# Fitting a minibinder to an RNase H domain

An exposed beta strand poses two chemical problems at once. Its backbone offers hydrogen bonds that demand precise alignment, while the side chains around it mix oily surfaces with charges that are costly to take out of water. The site considered here, on an RNase H type-1 domain-containing protein from Chloroflexota, presents such a strand with helices alongside.

Target sequence: MMTLLLLQVDGTPGTMPRGIAGLGIVVRSATGAVLAWSCERAPAMSNNEAEYQAVIAGLMFVIRHYPGSRVRCLTDSRIVVDQLAGRHAVRAAVLQPLHMRAQELVRQHGRVTFLAIPRELNRLADALAWEALDGRDWLACAVNRHHAM

Starting minibinder, 66 residues: ERMLKVKFAILDGEPYLAIPMDKEGNKIIGVLAKHLKKHQKLAEEVLKKGEIELTEEEVEEILSEL

Computed backbone of the complex, before any changes:
């Protein structure tokens, strides 16, 4: 029986351009319960690069930890979704290798679809992405920072 | 012998084990404590102590449960 997972991702280059983005990844059950999350850093110079890196990191996560699952990948980047769905061409040279990598991971996993969601529905992935960048010593990412509410 | 500091974390009111994948903190994986069926004693220890040190092998065993 294939398990459906919601894979929410977000990437941010932050406010300080050092070529590093923070990536946030949330894996949810079909009913929305958070099963696991991750945050990490990756090279990126722009928002679109960061969003692609987040998709790549999220796909690598589910390939590793949830093999055989059916994945609905959710991002607030409509451009990235349209490009990965084949509705729009990837003309920017810097995005082409990232798009190619993401497509290879899609083929490797075999059961991935993409959906653009409003930014308001991606707050947890966004918070994790920022935590990866703005943690006081980077080791404190996501730890005990979200006790509110 | 490489030791990784696994911590107790609360995210949106739920308890997680925050598992660093390296000592530099470049990647951290959070797993919901109640879903670690094979490692409930370990999860309880981390919740009680706030953190524990595990080998890379012990970390991989936990993550294989996901």
């Amino acid at each position: 029986m294939m398990t459906l997972l919601l894979l929410q991702v977000d990437g941010t280059p932050g406010t300080m351009p050092r070529g590093i983005a923070g990536l946030g990844i949330v894996v949810r059950s079909a009913t929305g319960a958070v099963l696991a999350w991750s945050c990490e850093r990756a090279p990126a110079m722009s928002n679109n690069e960061a969003e692609y890196q987040a998709v790549i990191a999220g796909l690598m996560f589910v390939i590793r930890h949830y093999p055989g699952s059916r994945v609905r990948c959710l991002t607030d980047s409509r451009i990235v979704v349209d490009q990965l769905a084949g509705r729009h061409a990837v003309r920017a040279a810097v995005l082409q290798p990232l798009h190619m990598r993401a497509q290879e991971l899609v083929r490797q996993h075999g059961r991935v679809t993409f959906l653009a969601i409003p930014r308001e529905l991606n707050r947890l992935a966004d918070a994790l992405a920022w935590e990866a960048l703005d943690g006081r010593d980077w080791l404190a990412c996501a730890v005990n920072r979200h006790h509110a509410m | 012998e490489r030791m990784l500091k696994v911590k107790f974390a609360i995210l949106d009111g739920e308890p997680y084990l925050a598992i660093p994948m390296d000592k530099e903190g470049n990647k951290i994986i959070g797993v919901l404590a109640k879903h670690l069926k094979k490692h409930q004693k370990l999860a309880e220890e981390v919740l009680k102590k706030g953190e524990i040190e595990l080998t890379e092998e012990e970390v991989e065993e936990i993550l294989s449960e996901l």

All structures and outcomes here are computed predictions, and binding has not been measured. Each mutant is made from, and compared with, the best design so far, called the parent. Substitutions always refer to the binder.

## 1. I29S

Q: What does I29S, in the binder's third strand, do to the design?

A: The mutant underperforms the parent in silico and is set aside. Binder I29 rests against target F61, whereas the serine version cannot be placed on the target with confidence. A small hydroxyl side chain is probably a poor replacement for hydrocarbon beside an aromatic ring.

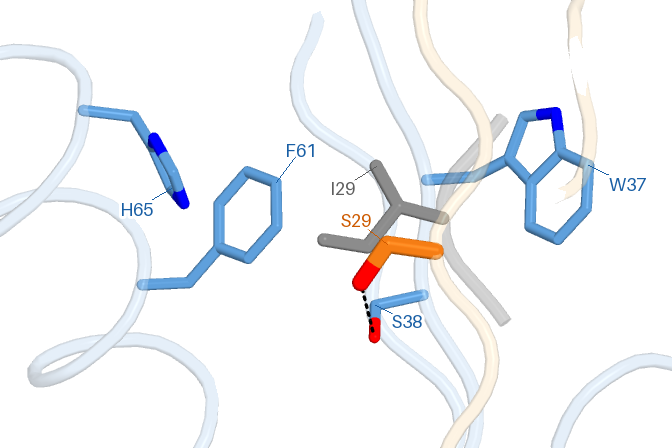
I29S, with the old side chain gray, the new one orange, and target W37, S38, F61 and H65 blue. The close-ups each come from a single predicted structure, whose polar contacts are dashed; the description keeps to bonds found in a majority of the models.

## 2. K23T

Q: How does the loop substitution K23T fare?

A: It ties with the parent in silico and is not kept. Neither lysine nor threonine makes lasting contact with the target. A backbone hydrogen bond appears elsewhere, between binder L32 and target L35, without evident benefit.

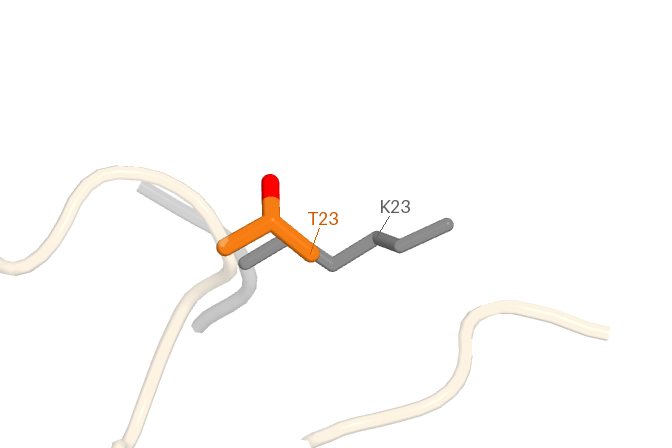
K23T, with no target residue near enough to draw.

## 3. D12I

Q: What follows when D12I replaces a loop acid with a branched hydrocarbon?

A: The design underperforms badly in silico, so the parent stays. Binder D12 only grazes target H146, yet the mutant has no reliable predicted placement. So slight a contact hardly explains the loss; the loop may need a polar residue or tolerate branching poorly.

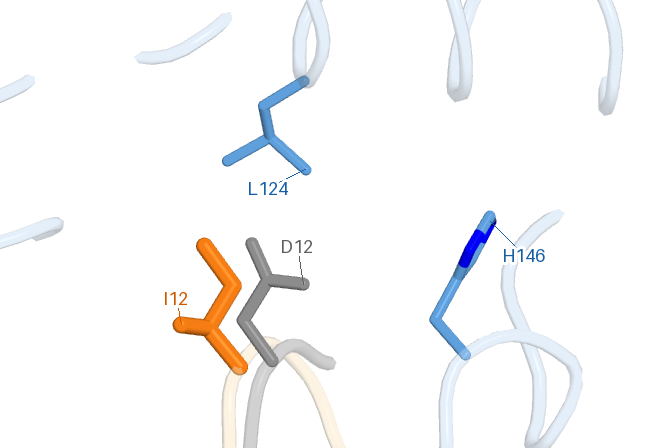
D12I laid onto the parent's pose, beside target L124 and H146.

## 4. Y16F and K27N

Q: How do Y16F in the second strand and K27N in the third perform together?

A: The pair falls far short of the parent in silico and is dropped. In the parent, binder Y16 lies against target V34 and W37, and binder K27 against target E40. The mutant's position is uncertain, and this comparison cannot separate losing a hydroxyl from losing a positive charge beside an acid.

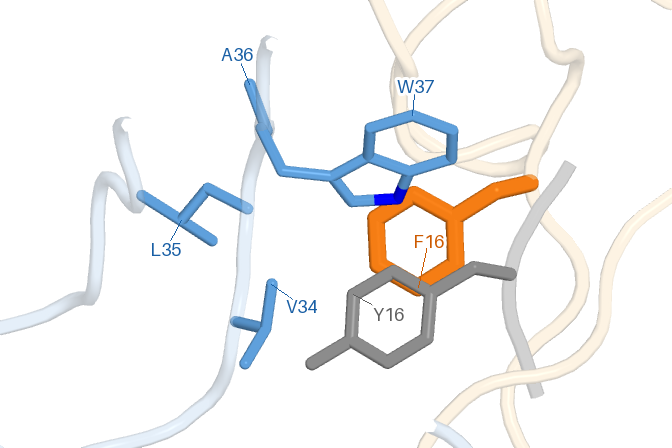
Y16F with target V34, L35, A36 and W37.

## 5. E60N

Q: E60N removes a charge from the second helix. What is the result?

A: Performance in silico is about the same, and the parent is retained. Binder E60 forms a salt bridge with target R64, while asparagine finds no steady partner. The bridge seems to contribute little, as is common when water competes for surface charges.

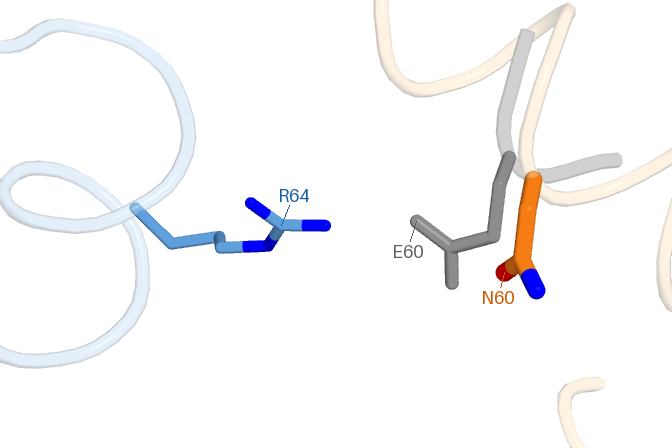
E60N with target R64.

## 6. F8P

Q: What happens when F8P puts proline in the first strand?

A: The mutant outperforms the parent by a wide margin in silico and replaces it. Binder F8 has no persistent target contact, and P8 only brushes target L139. Elsewhere, binder D12 gains a hydrogen bond to target H146, and binder L32 a backbone one to target L35. Proline restricts the backbone and may favor a shape that fits the site. The L32 bond is unlikely to be the whole reason, since it also appears with K23T.

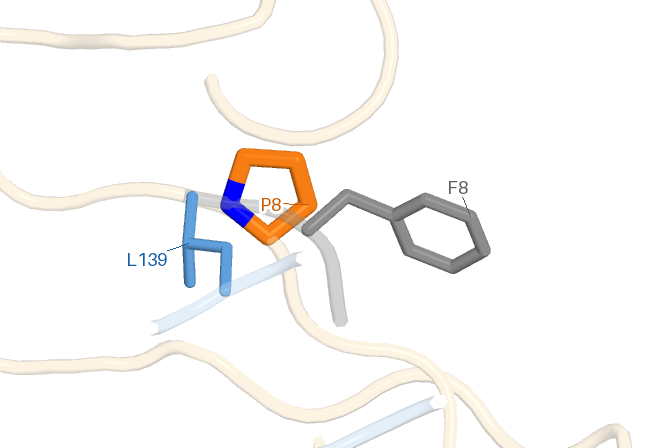
F8P with target L139.

## 7. L63I and L66H

Q: How does the design respond to L63I in the second helix plus L66H at the chain's end?

A: It underperforms severely in silico, and both leucines stay. Each leucine leans on target H65. Binder H66 keeps that contact, but I63 only skims target R64 and H65, and the bond from binder L32 to target L35 disappears. Poorer nonpolar packing is plausible, though neither substitution can be singled out.

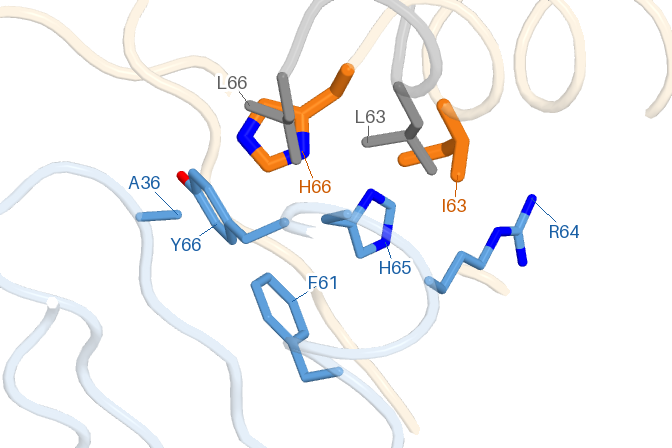
L63I and L66H with target A36, F61, R64, H65 and Y66.

## 8. L66N

Q: What does L66N alone do at the binder's last residue?

A: In silico it greatly underperforms the parent and is discarded. Leucine's packing against target H65 gives way to a hydrogen bond with that residue's backbone. Binder K7 also loses contact with target W138, and binder D12 its bond to target H146. The new polar link apparently cannot replace leucine's nonpolar surface.

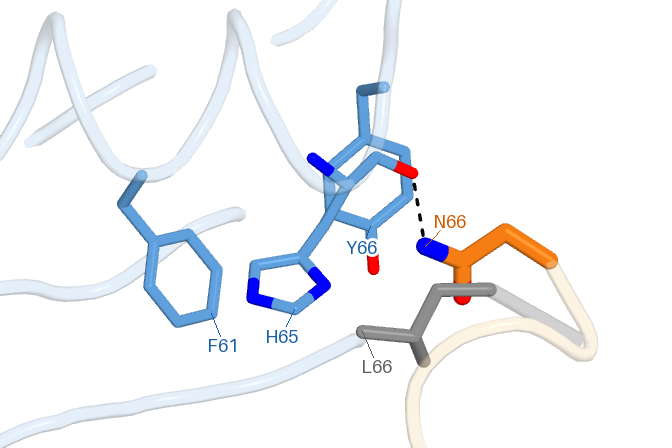
L66N with target F61, H65 and Y66.

## 9. Y16F

Q: How does Y16F, in the second strand, fare by itself?

A: It outperforms the parent in silico and is carried forward with F8P. Phenylalanine keeps the ring against target V34 and W37 while giving up tyrosine's hydrogen bond to the V34 backbone. That bond may not repay the cost of stripping water from the hydroxyl. Suspicion for mutant 4 now falls on K27N, although the parent there is different.

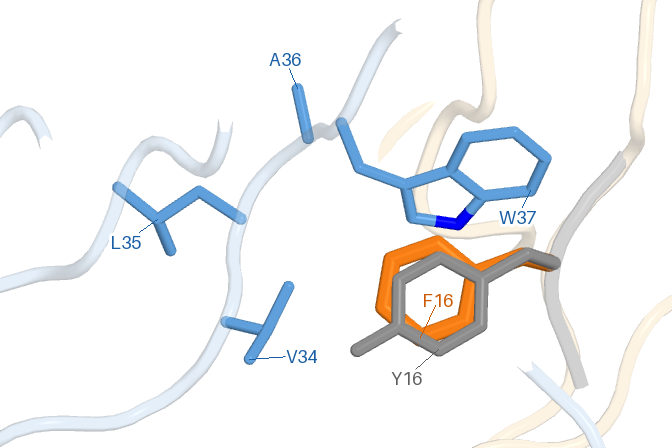
Y16F beside target V34, L35, A36 and W37.

## 10. I28N and E60W

Q: What comes of combining I28N in the third strand with E60W in the second helix?

A: The combination underperforms heavily in silico and is rejected. Binder N28 preserves the backbone bonds to target S38 and C39 and still touches C39, but loses isoleucine's contact with target W37 and W138. Binder W60 lies against target R64 in place of the salt bridge. Uncovering the target's tryptophans is a likely cost, but it is not tested separately.

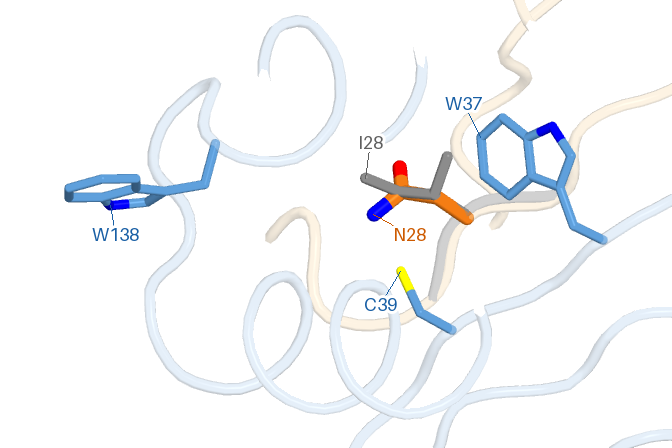
I28N with target W37, C39 and W138.

## 11. K5E and K7L

Q: K5E and K7L replace two lysines in the first strand. How does the mutant compare?

A: It trails the parent by far in silico, so the lysines remain. Binder K5 has no regular partner, and K7 lies along target W138; both replacements settle against target L139 instead. Losing the tryptophan contact or making the strand more negative could each be responsible.

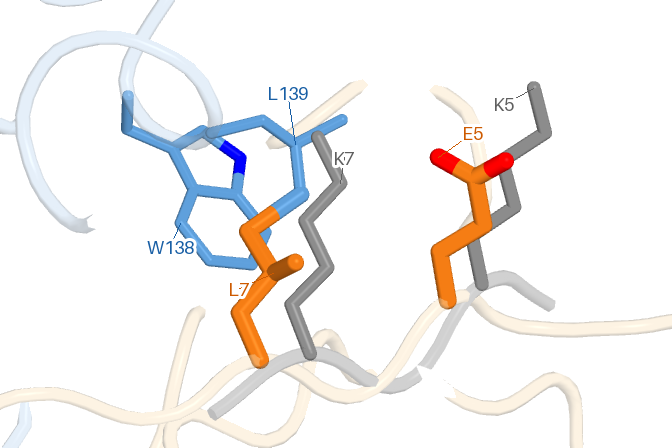
K5E and K7L with target W138 and L139.

## 12. E60F

Q: What is the effect of E60F, an aromatic substitution in the second helix?

A: The mutant underperforms in silico, leaving the parent in place. The salt bridge to target R64 becomes a glancing contact. Because E60N loses that bridge harmlessly in an earlier parent, the likelier problem is a bulky, oily ring with little to pack against.

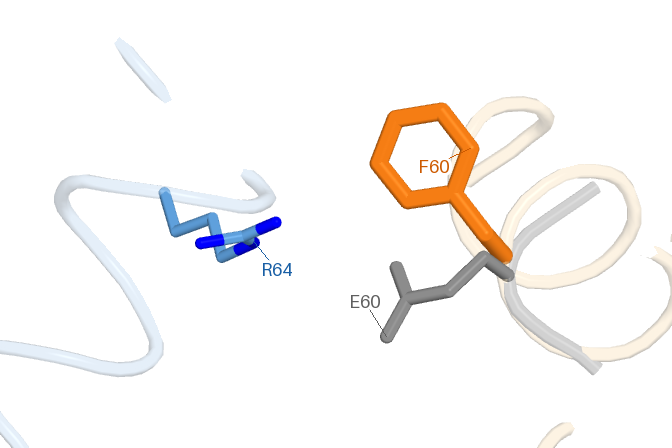
E60F with target R64.

## 13. A18S

Q: A18S adds a hydroxyl in the second strand. What does that do?

A: The design underperforms sharply in silico, and alanine stays. Binder A18 nestles among target W37, W138 and L139, whereas serine retains only W37. This nonpolar niche probably offers the hydroxyl nothing to replace its bonds with water.

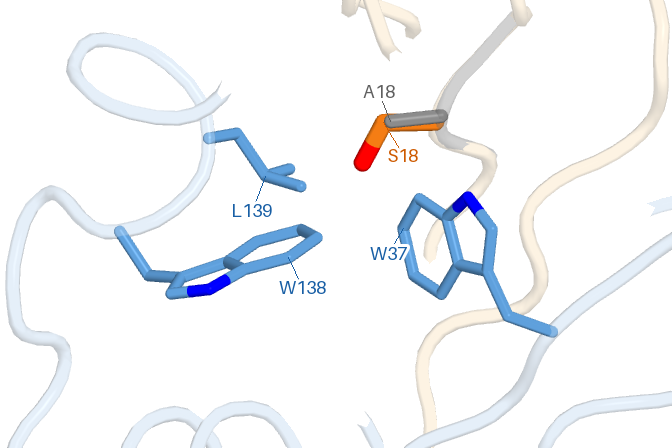
A18S with target W37, W138 and L139.

## 14. I29L

Q: How does I29L, an exchange of isomers in the third strand, turn out?

A: It underperforms by a large margin in silico and is not adopted. Both side chains contact target F61, so the contacts do not explain the gap. Taken with I29S, the result suggests a need for isoleucine's particular shape, whose branch near the backbone also suits a strand.

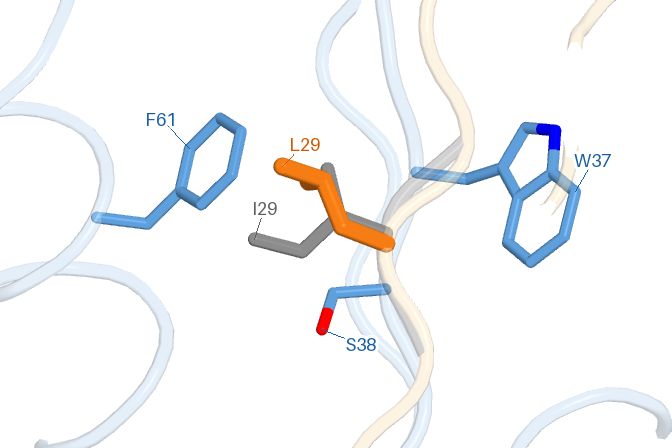
I29L with target W37, S38 and F61.

## 15. K7N and G25Q

Q: What happens with K7N in the first strand and G25Q in a loop?

A: In silico the mutant strongly underperforms, and the parent stands. Binder residue 7 trades packing on target W138 for a faint touch of L139, while residue 25 loses its light contact with target R41. The binder shifts, and its K27 loses a salt bridge to target E40. Either the shorter side chain or the loss of glycine's flexibility might cause the movement.

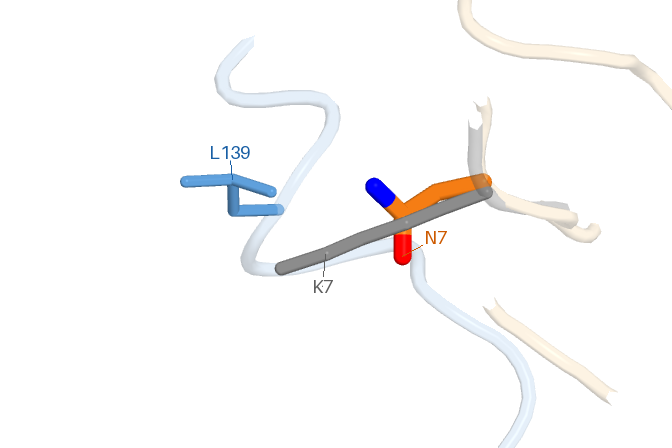
K7N near target L139, with the parent laid onto the new pose.

## 16. G13T

Q: What does the loop substitution G13T bring?

A: It underperforms the parent in silico, so glycine is kept. Neither residue steadily touches the target, although binder L11 gains contact with target H147. The cause may lie within the loop, since glycine allows backbone angles that threonine resists.

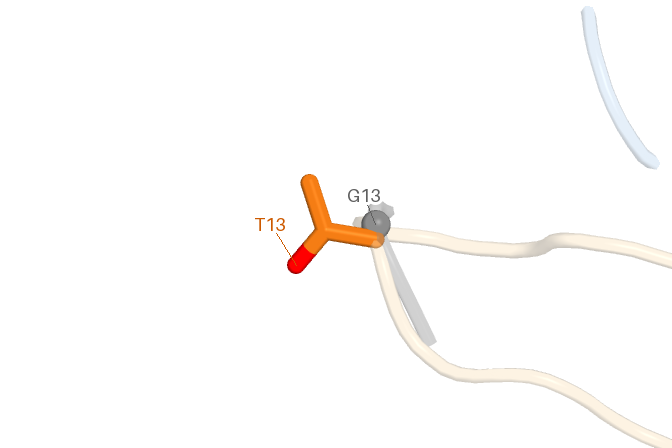
G13T, with no target residue close enough to show.

## 17. G30V

Q: How does the third strand take G30V?

A: The mutant underperforms drastically in silico and is abandoned. Binder G30 shares a backbone hydrogen bond with target W37, and with valine no dependable arrangement emerges. Valine normally suits strands, but here its side chain probably obstructs the close approach of the two backbones.

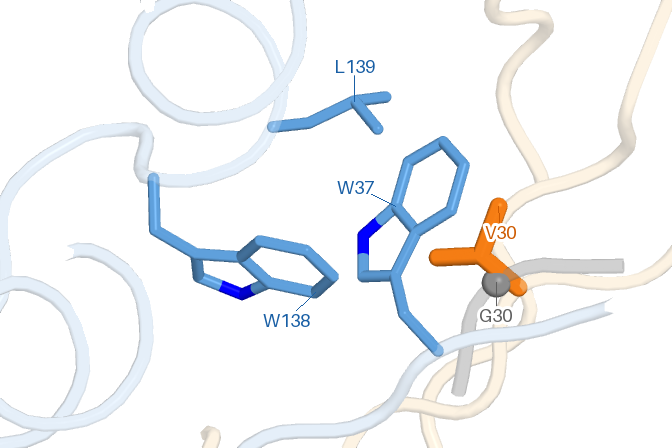
G30V with target W37, W138 and L139.

## 18. L11V and E24D

Q: What results from shortening two side chains, with L11V in the first strand and E24D in a loop?

A: The mutant roughly matches the parent in silico and is not carried forward. Binder L11 reaches target V34, L124 and V143, but V11 reaches only V34. Binder residue 24 loses a marginal contact with target R41, while binder D12 gains a salt bridge to target R28. These changes may offset one another.

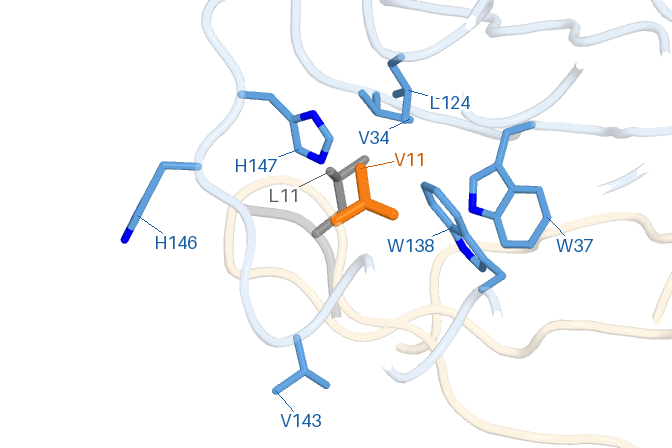
L11V with target V34, W37, L124, W138, V143, H146 and H147.

## 19. L11V and D12E

Q: How does L11V fare alongside D12E in the adjoining loop?

A: This pair outperforms the parent in silico, and both substitutions are kept. Binder V11 holds leucine's contacts with target V34, L124 and V143 and adds W37. Where binder D12 merely grazes target H146, E12 forms a salt bridge with target R28 and lies against V34. Mutant 18 also has valine and a bridge to R28, so the longer acid may help by letting charge pairing and nonpolar packing coexist. D12E is not tested alone, however.

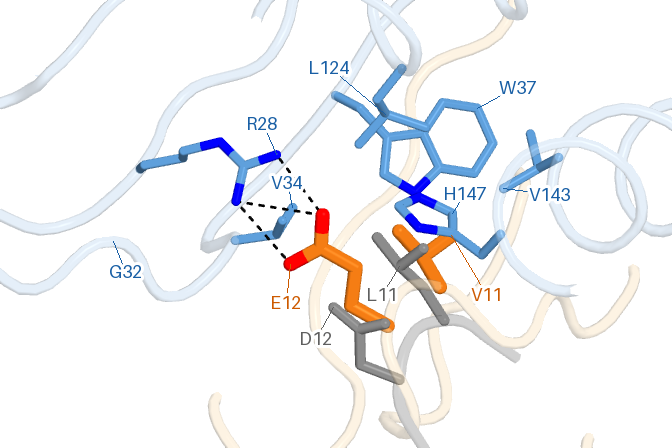
L11V and D12E with target R28, G32, V34, W37, L124, V143 and H147.

## What this target wants from a binder

The best design overall is mutant 19, which carries F8P, L11V, D12E and Y16F. It far outperforms the start in silico, and its interface is predicted with confidence.

Final sequence: ERMLKVKPAIVEGEPFLAIPMDKEGNKIIGVLAKHLKKHQKLAEEVLKKGEIELTEEEVEEILSEL

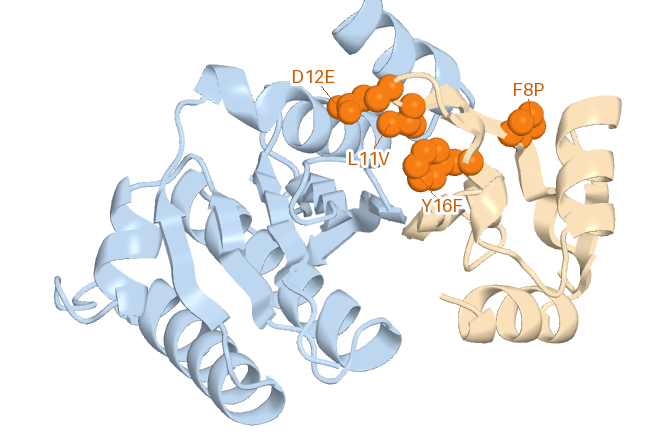
The whole final complex, with the target pale blue, the binder pale orange, and side chains that differ from the start as orange spheres.

The predictions favor a binder that pairs backbone to backbone with the target's strand, joining binder N26, I28 and G30 to target R41, C39 and W37. Nonpolar side chains of particular sizes surround this pairing. Binder V11, F16, A18 and I28 gather on target W37, binder I29 meets target F61, and binder L66 covers target H65. Proline at binder position 8 and glycine at 13 and 30 are also preferred, probably for backbone shape or clearance.

Around this core, the favored design matches charges, pairing binder K7, E12 and K27 with target D137, R28 and E40, though no mutant isolates the worth of these bridges. The bridge from binder position 60 to target R64 appears dispensable.

The predictions argue against polar replacements at binder positions 18, 29 and 66, isoleucine at 12 and phenylalanine at 60. Even leucine for isoleucine at 29 is disfavored, so the modelled site seems to select for the shape of a side chain as well as its oiliness.